# Tuning an antibody against a Salegentibacter peptidoglycan-binding domain

A loop methionine stands out on the target, a peptidoglycan-binding domain-containing protein from Salegentibacter. Both chains of the starting antibody Fv rest against it, in a site otherwise built largely from helices. All structures and binding outcomes here are computed, and none has been tested experimentally.

Target sequence: MPTTKISFSKKILKRGDTGEDVVYLQDALKILDFDCGTSDGKFGPMTERALKEFQATNMDLAVTGIFDKDSRENMANVLNSD

Starting antibody: VH: EVQLVESGGGLIQPGGSLRLSCVVSGFTYRAVALSWIRQAPGKGLEWVSVITLDGDTKYADSVKGRFTISRDSSQNTLYLQMNSLRAEDTAVYYCARLRSNKNAWGQGTLVTVSS VL: DIQMTQSPSPLSASVGDRVTITCQASQDVEGLFNWYQQKPGKAPKLLIHDASKLKAGVPSRFSGSGSGTDFTFTISSLQPEDIATYYCQQYYSVSSTFGGGTKVEIK

In silico complex, binder last:
Amino acid sequence: MPTTKISFSKKILKRGDTGEDVVYLQDALKILDFDCGTSDGKFGPMTERALKEFQATNMDLAVTGIFDKDSRENMANVLNSD
Amino acid sequence: EVQLVESGGGLIQPGGSLRLSCVVSGFTYRAVALSWIRQAPGKGLEWVSVITLDGDTKYADSVKGRFTISRDSSQNTLYLQMNSLRAEDTAVYYCARLRSNKNAWGQGTLVTVSS
Amino acid sequence: DIQMTQSPSPLSASVGDRVTITCQASQDVEGLFNWYQQKPGKAPKLLIHDASKLKAGVPSRFSGSGSGTDFTFTISSLQPEDIATYYCQQYYSVSSTFGGGTKVEIK
């Protein structure tokens, strides 16, 4: 059976955004052990800090706290590593 | 609880090689940025190398071309291959997870490079 | 690499004194910054993470402050068991560098 690939929507997410896409990001951050608190679908200060910490552990990402294309692709690659 | 246990240190002559190991336990994901930090006797902490979440590697200038960081496919064991060893490489070598509140250090393994 | 300039090095103080150690990063590190205590023969112990957040179980006499490039570590009332070397560390870069250390002694 093929391994299910984790992917994200193509929407850029940042402080102040809400919705299911933010829940998926928050769940992904917690899977990678970055503390963003409850996956409440509200991109608040804890989510921003956790995303910055994720970005800081990767040479190819700017530490912006914005879930952009490069961050999305890198996080998906990390989650799908075997 | 995250635990890191280094091994592979010992006495070696200049020009020799050693491979250090760090066995990691207490988490279920392999994609964790891990570093080697060393401390020469009576000296401060010196960052040596990192393997990032996506598997990229980086080295301090003092060890580039001589040391290689790697991890196995399970990501339970971190390695530091040390070639062309010099007296100034004498240190306790720690493996560490240096991220904020998820910070963890092993107990260290001593490498002595001496004639 | 990000250079970390730590001062003073060393430091002598009396029991009960307020001790202040500073660290300057060569660039903005976005508060991705730790302080450690190290006693002889032991691995460094994290005291302060995220520049100012006290790790659970660490006595409240320890604190950290600062942002950007300038960071301060404080022991509000020095105790005999606080004799150790203290290090700052940034983790903004994957080349996670350390300050030179401050050995704190009781005079």

Numbering runs sequentially along each chain rather than following an antibody scheme. Each candidate is built from the best design so far and compared with it.

1. Problem: What happens with asparagine in place of heavy-chain Arg30 and serine in place of heavy-chain Asp54? Solution: The modelled interface deteriorates, and both changes are dropped. Arg30 forms a salt bridge with target Asp82 and hydrogen-bonds to target Ser81's backbone, while Asp54 hydrogen-bonds to target Asn74. The shorter replacements may not reach, but the candidate has no reliable pose to inspect.

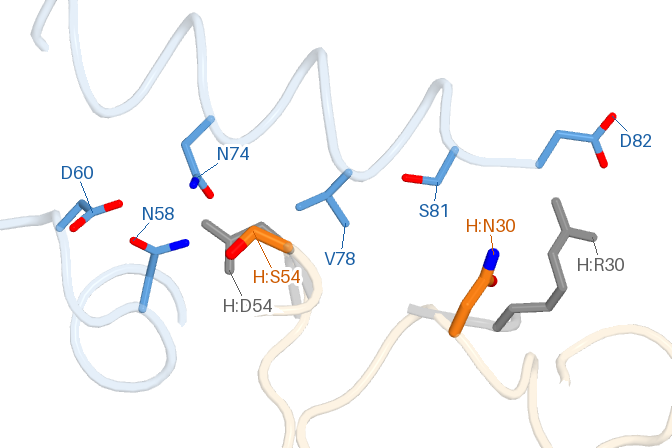
Heavy-chain Arg30 to asparagine and Asp54 to serine, overlaid on the earlier pose near target Asn74, Ser81 and Asp82, with old side chains gray, new ones orange and target residues blue. Here and below, any dashes link polar atoms that lie close in one sampled model; the description keeps to bonds found in a majority of the models.

2. Problem: How does isoleucine fare in place of both heavy-chain Asp56 and light-chain Tyr91? Solution: The pair worsens the modelled interface and is discarded. Asp56 lies against target Met59, close to the like charge of target Asp60, and Tyr91 only grazes the target. Isoleucine removes that like charge, yet the predicted placement becomes uncertain, for no evident reason.

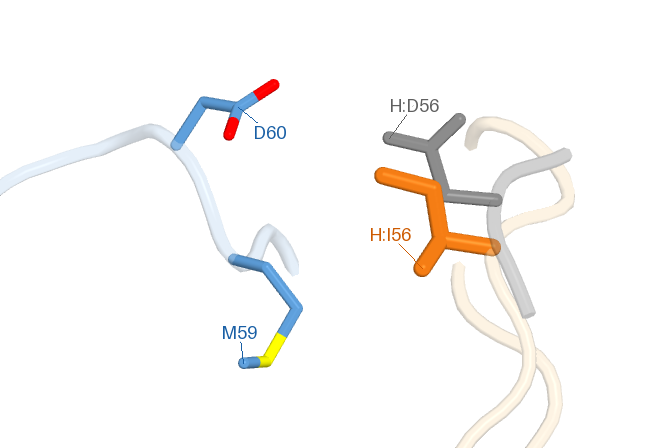
Isoleucine in place of heavy-chain Asp56, with target Met59 and Asp60.

3. Problem: What about glycine in place of heavy-chain Arg30 and arginine in place of light-chain Tyr91? Solution: The modelled interface deteriorates, so neither stays. Glycine cannot make the salt bridge to target Asp82, and the new arginine adds charge where tyrosine brushed target Glu53 and Ala56. With no dependable pose, either could be responsible.

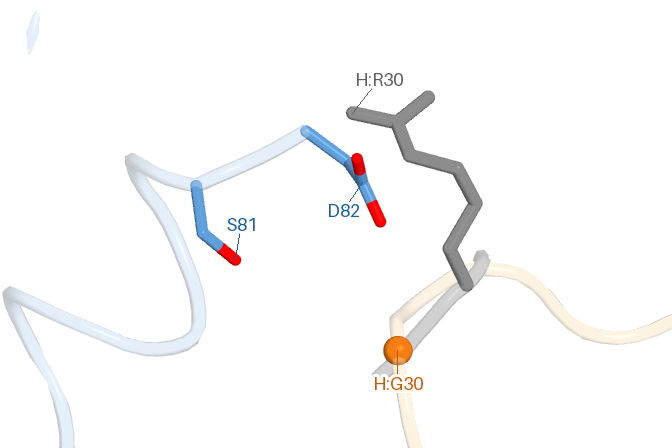
Glycine in place of heavy-chain Arg30, with target Ser81 and Asp82.

4. Problem: What follows from phenylalanine in place of heavy-chain Ala31 and asparagine in place of heavy-chain Asp54? Solution: The modelled interface improves, and both changes carry forward. Alanine made no steady contact, whereas the ring covers hydrophobic target Ile31, Leu32 and Val78, although heavy-chain Tyr29 loses target Ile31. Asn54 keeps the hydrogen bond to target Asn74, adds one to target Asn77 and removes a negative charge near target Asp60. Either change could account for the gain.

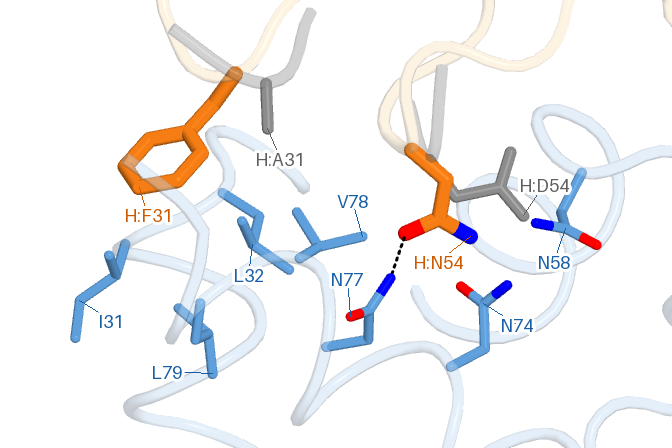
Heavy-chain Ala31 to phenylalanine and Asp54 to asparagine, with target Ile31, Leu32, Asn74, Asn77 and Val78.

5. Problem: What does methionine do in place of light-chain Gly31, in CDR-L1? Solution: The modelled interface holds level, and glycine stays. Its backbone hydrogen bond to target Arg49 disappears in the candidate, and methionine finds no steady partner. New packing by heavy-chain Arg99 on target Glu53 and Thr57 may compensate.

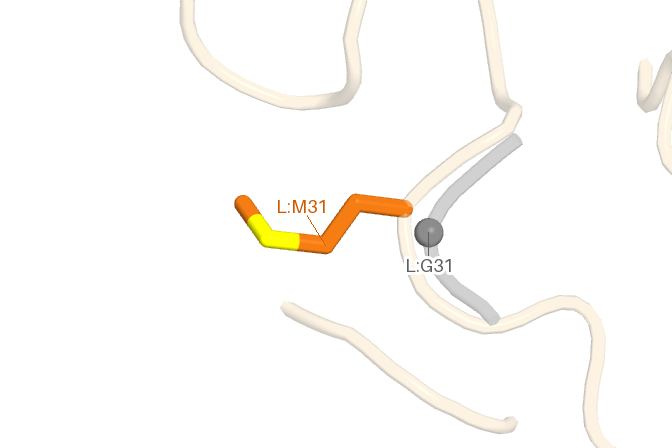
Methionine in place of light-chain Gly31, with no target residue close enough to draw.

6. Problem: How about arginine in place of heavy-chain Phe31 and isoleucine in place of light-chain Tyr91? Solution: Little changes in the modelled interface, and the pair is set aside. Arginine only skims the hydrophobic patch the ring covered, and isoleucine, like tyrosine, hardly meets the target. Heavy-chain Arg99 gains contacts with target Leu32 and Asp33 while hydrogen bonds elsewhere lapse. The ring's packing appears dispensable here.

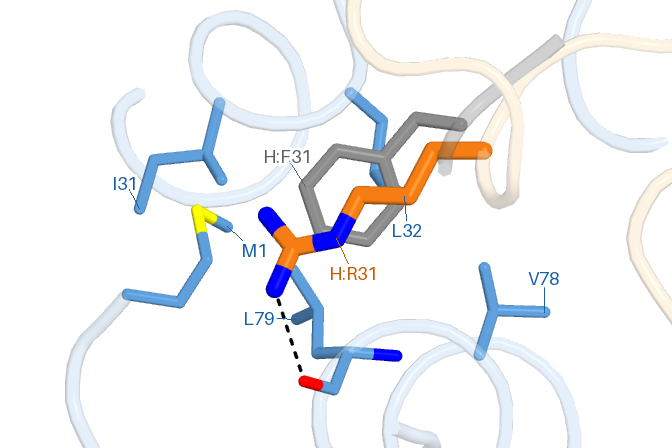
Arginine in place of heavy-chain Phe31, with target Ile31, Leu32 and Val78.

7. Problem: What comes of tyrosine in place of light-chain Leu32 and asparagine in place of light-chain Val94? Solution: The modelled interface deteriorates sharply, and both are rejected. Leu32 rests on target Arg49, and Val94 on target Thr57, Asn58 and Met59. A polar amide may suit the methionine poorly, but without a trustworthy pose the tyrosine cannot be cleared.

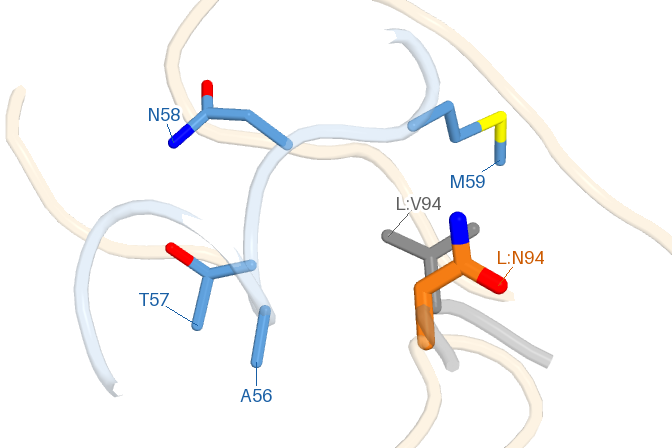
Asparagine in place of light-chain Val94, with target Thr57, Asn58 and Met59.

8. Problem: How does phenylalanine do in place of both heavy-chain Arg30 and light-chain Val94? Solution: A large deterioration in the modelled interface rules the pair out. A ring cannot reproduce Arg30's hydrogen bonds to the backbone of target Leu79 and Ser81, and may be too bulky for Val94's spot beside target Met59. Both ideas are inferences, since no clear pose emerges.

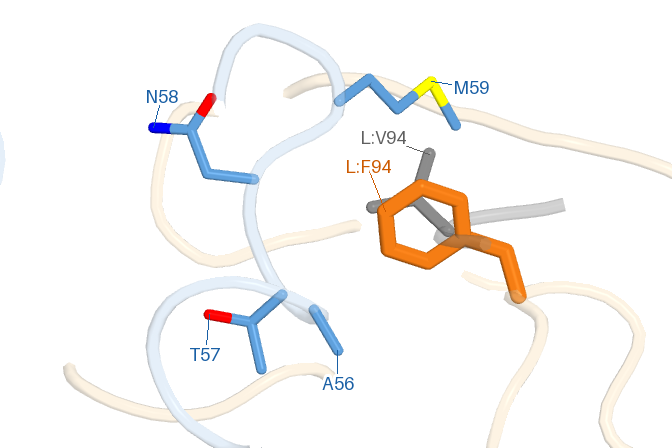
Phenylalanine in place of light-chain Val94, with target Thr57, Asn58 and Met59.

9. Problem: What happens with serine in place of heavy-chain Thr52 and methionine in place of heavy-chain Asp56? Solution: The modelled interface deteriorates, and the CDR-H2 loop stays as it is. Serine, like threonine, only brushes the target. Methionine packs on target Met59 and removes the like charge near target Asp60. However, heavy-chain Phe31 loses target Val78, and hydrogen bonds to target Asn77 and Glu53 vanish, perhaps outweighing the local gain.

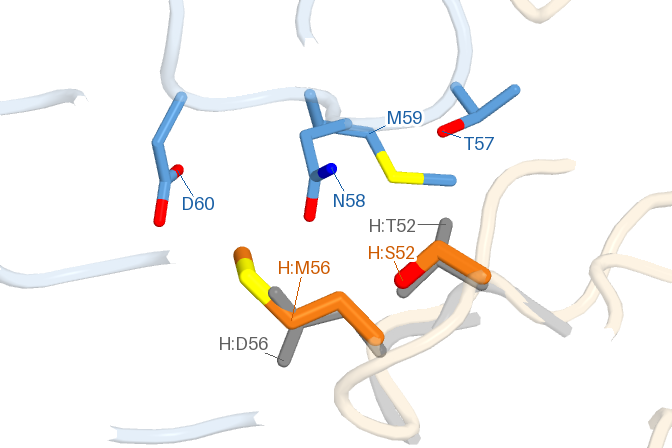
Heavy-chain Thr52 to serine and Asp56 to methionine, with target Thr57, Asn58, Met59 and Asp60.

10. Problem: What does phenylalanine do in place of light-chain Leu32? Solution: This change improves the modelled interface and joins the best design so far. Leucine packed only on target Arg49, while the ring extends along the helix to target Lys52, Glu53 and Ala56. Long charged side chains have hydrocarbon stems, which probably give the ring a surface to lie on. Light-chain Tyr91 also gains a hydrogen bond to target Arg49, though some other contacts lapse.

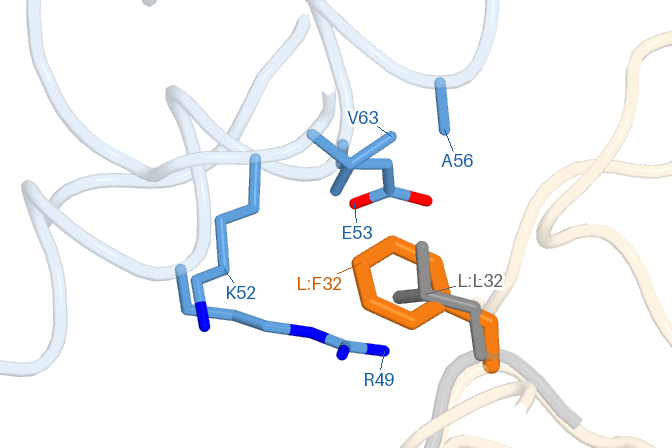
Phenylalanine in place of light-chain Leu32, with target Arg49, Lys52, Glu53, Ala56 and Val63.

11. Problem: How does proline fare in place of heavy-chain Arg97, in CDR-H3? Solution: The modelled interface deteriorates, so arginine remains. Its salt bridge with target Asp33 is lost, and proline makes no steady contact. Heavy-chain Phe31 also slips off target Leu32 and Val78, so a reshaped loop may contribute alongside the missing charge.

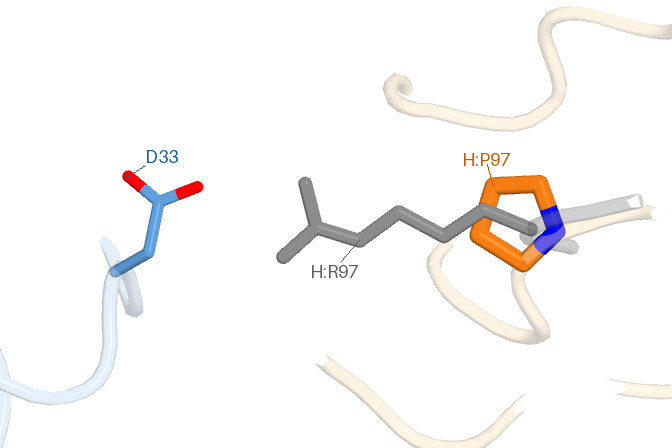
Proline in place of heavy-chain Arg97, with target Asp33.

12. Problem: What about leucine in place of heavy-chain Phe31 and phenylalanine in place of light-chain Tyr91? Solution: The modelled interface is essentially unchanged, and neither is kept. Leucine only grazes target Val78 and Ser81, while heavy-chain Tyr29 regains target Ile31. Without its hydroxyl, light-chain residue 91 loses the hydrogen bond to target Arg49. Both positions seem fairly tolerant.

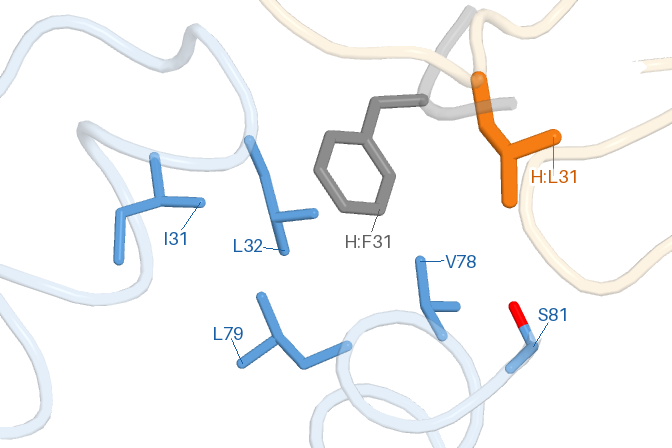
Leucine in place of heavy-chain Phe31, with target Ile31, Leu32, Val78 and Ser81.

13. Problem: What follows from serine in place of heavy-chain Asn101? Solution: It makes no real difference to the modelled interface, and asparagine stays. Neither side chain steadily touches the target, which probably explains the indifference.

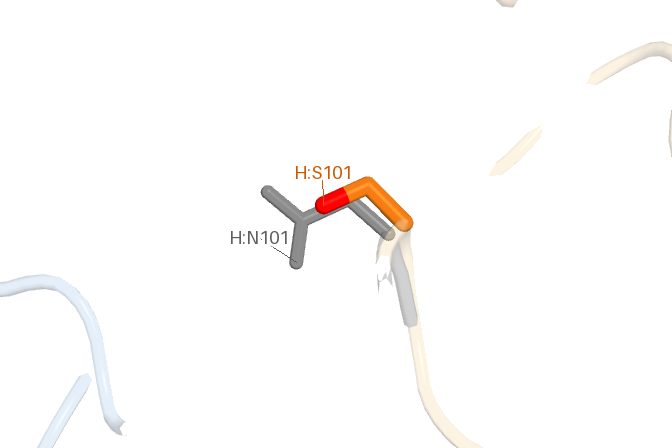
Serine in place of heavy-chain Asn101, with no target residue close enough to draw.

14. Problem: What comes of aspartate in place of light-chain Gly31 and proline in place of light-chain Val94? Solution: The modelled interface improves, and both are adopted. Glycine only brushed target Arg49, whereas aspartate forms a salt bridge with it. Proline, compact and nonpolar like valine, keeps the packing on target Asn58 and Met59 but gives up target Thr57. The charge pairing is an appealing explanation, though neither change is tested alone.

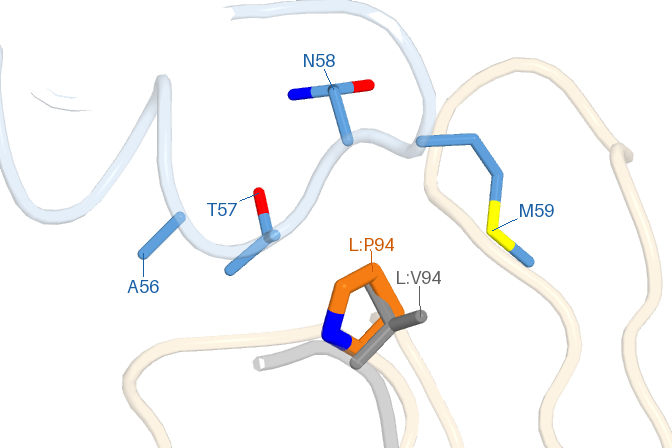
Proline in place of light-chain Val94, with target Ala56, Thr57, Asn58 and Met59.

15. Problem: What happens with phenylalanine in place of heavy-chain Lys102 and arginine in place of light-chain Tyr92? Solution: The modelled interface deteriorates, and the pair is dropped. Phenylalanine still lies against target Asp33 but cannot form lysine's salt bridge. Arginine preserves tyrosine's contact with target Val63, while light-chain Phe32 loses that residue. The missing salt bridge is a plausible, unproven cause.

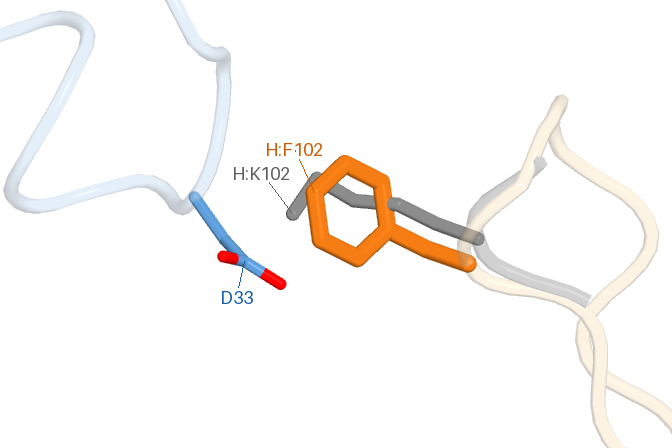
Phenylalanine in place of heavy-chain Lys102, with target Asp33.

16. Problem: How does serine do in place of both heavy-chain Arg30 and heavy-chain Asn101? Solution: The modelled interface stays about level, and neither is retained. Arg30's hydrogen bonds to target Ser81 give way to a faint touch on target Asp82, and heavy-chain residue 101 remains out of contact. Those bonds appear to add little here.

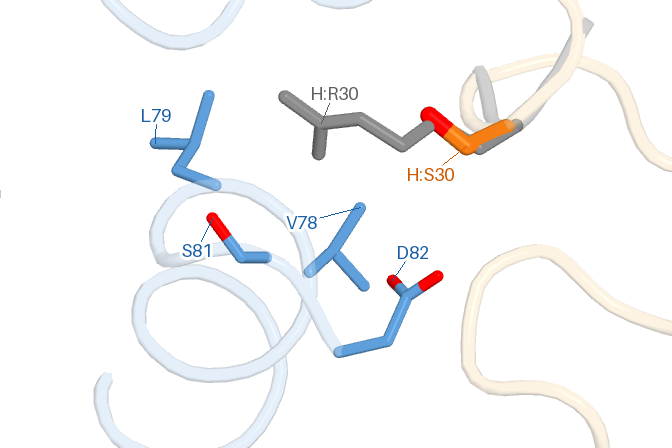
Serine in place of heavy-chain Arg30, with target Ser81 and Asp82.

17. Problem: What about aspartate in place of heavy-chain Asn54 and histidine in place of heavy-chain Lys58? Solution: The modelled interface neither gains nor loses much, so the best design so far stands. Asn54 by now only skims the target, while aspartate hydrogen-bonds to target Asn74. Histidine packs on target Met59 as lysine did, suggesting that this contact does not depend on lysine's charge.

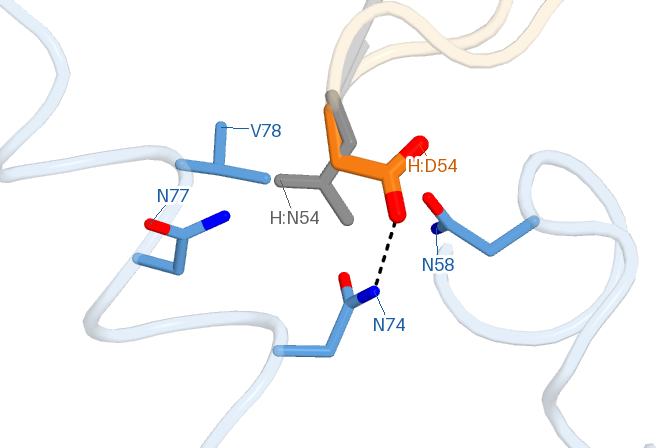
Aspartate in place of heavy-chain Asn54, with target Asn58, Asn74, Asn77 and Val78.

18. Problem: What does serine alone do in place of heavy-chain Arg30? Solution: The modelled interface barely moves, and arginine stays. The hydrogen bonds to target Ser81 disappear and serine makes no steady contact, while light-chain Pro94 picks up target Thr57. Arg30 is apparently optional in this design, so the earlier setbacks involving it may reflect the accompanying changes or a less settled interface.

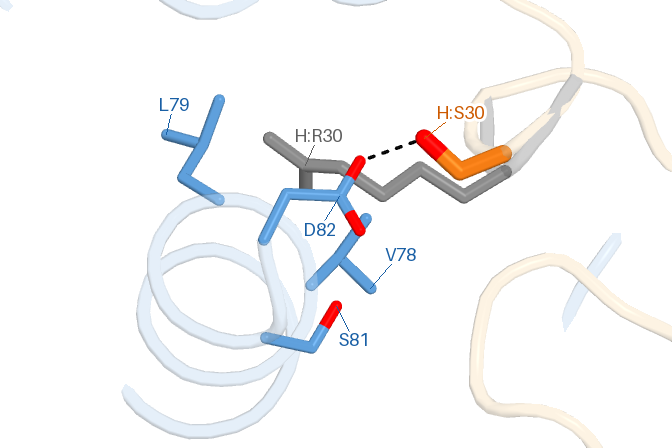
Serine in place of heavy-chain Arg30, with target Val78, Leu79, Ser81 and Asp82.

The best design overall is candidate 14, with heavy-chain Phe31 and Asn54 and light-chain Asp31, Phe32 and Pro94. Its modelled interface is confidently placed and greatly improved over the start.

Final antibody: VH: EVQLVESGGGLIQPGGSLRLSCVVSGFTYRFVALSWIRQAPGKGLEWVSVITLNGDTKYADSVKGRFTISRDSSQNTLYLQMNSLRAEDTAVYYCARLRSNKNAWGQGTLVTVSS VL: DIQMTQSPSPLSASVGDRVTITCQASQDVEDFFNWYQQKPGKAPKLLIHDASKLKAGVPSRFSGSGSGTDFTFTISSLQPEDIATYYCQQYYSPSSTFGGGTKVEIK

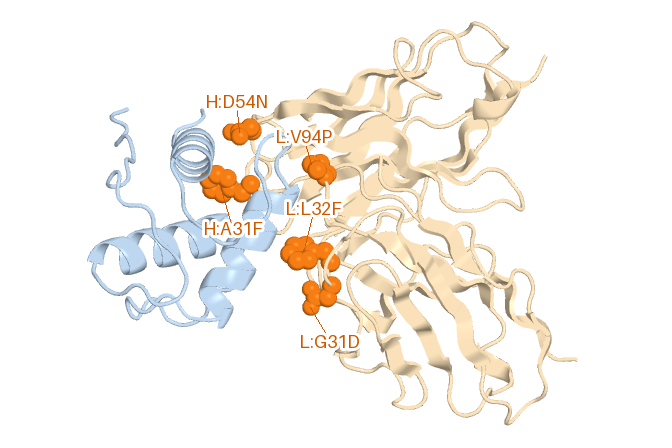
The final complex, with the target pale blue, the antibody pale orange and side chains that differ from the start as orange spheres.

What does this target want? The predictions favor opposite charges on two fronts: heavy-chain Arg97 and Lys102 at target Asp33, and light-chain Glu30, Asp31 and Asp50 at target Lys52 and Arg49. Along that basic stretch of helix they favor phenylalanine at light-chain 32, the only improvement traced to a single change.

Beside target Met59, they favor a compact nonpolar residue, valine or proline, at light-chain 94. Heavy-chain Leu53, never varied, covers target Phe34, Phe54 and Val78, with heavy-chain Arg99 and Phe31 adding packing nearby. Heavy-chain 30, 31, 54, 58 and 101 and light-chain 91 each tolerate some substitution.

The predictions argue against removing either positive charge at target Asp33. They also caution against asparagine or phenylalanine at light-chain 94, and against hydrophobic replacements for heavy-chain Asp56 despite its like-charged neighbor, though these were only tried alongside other changes.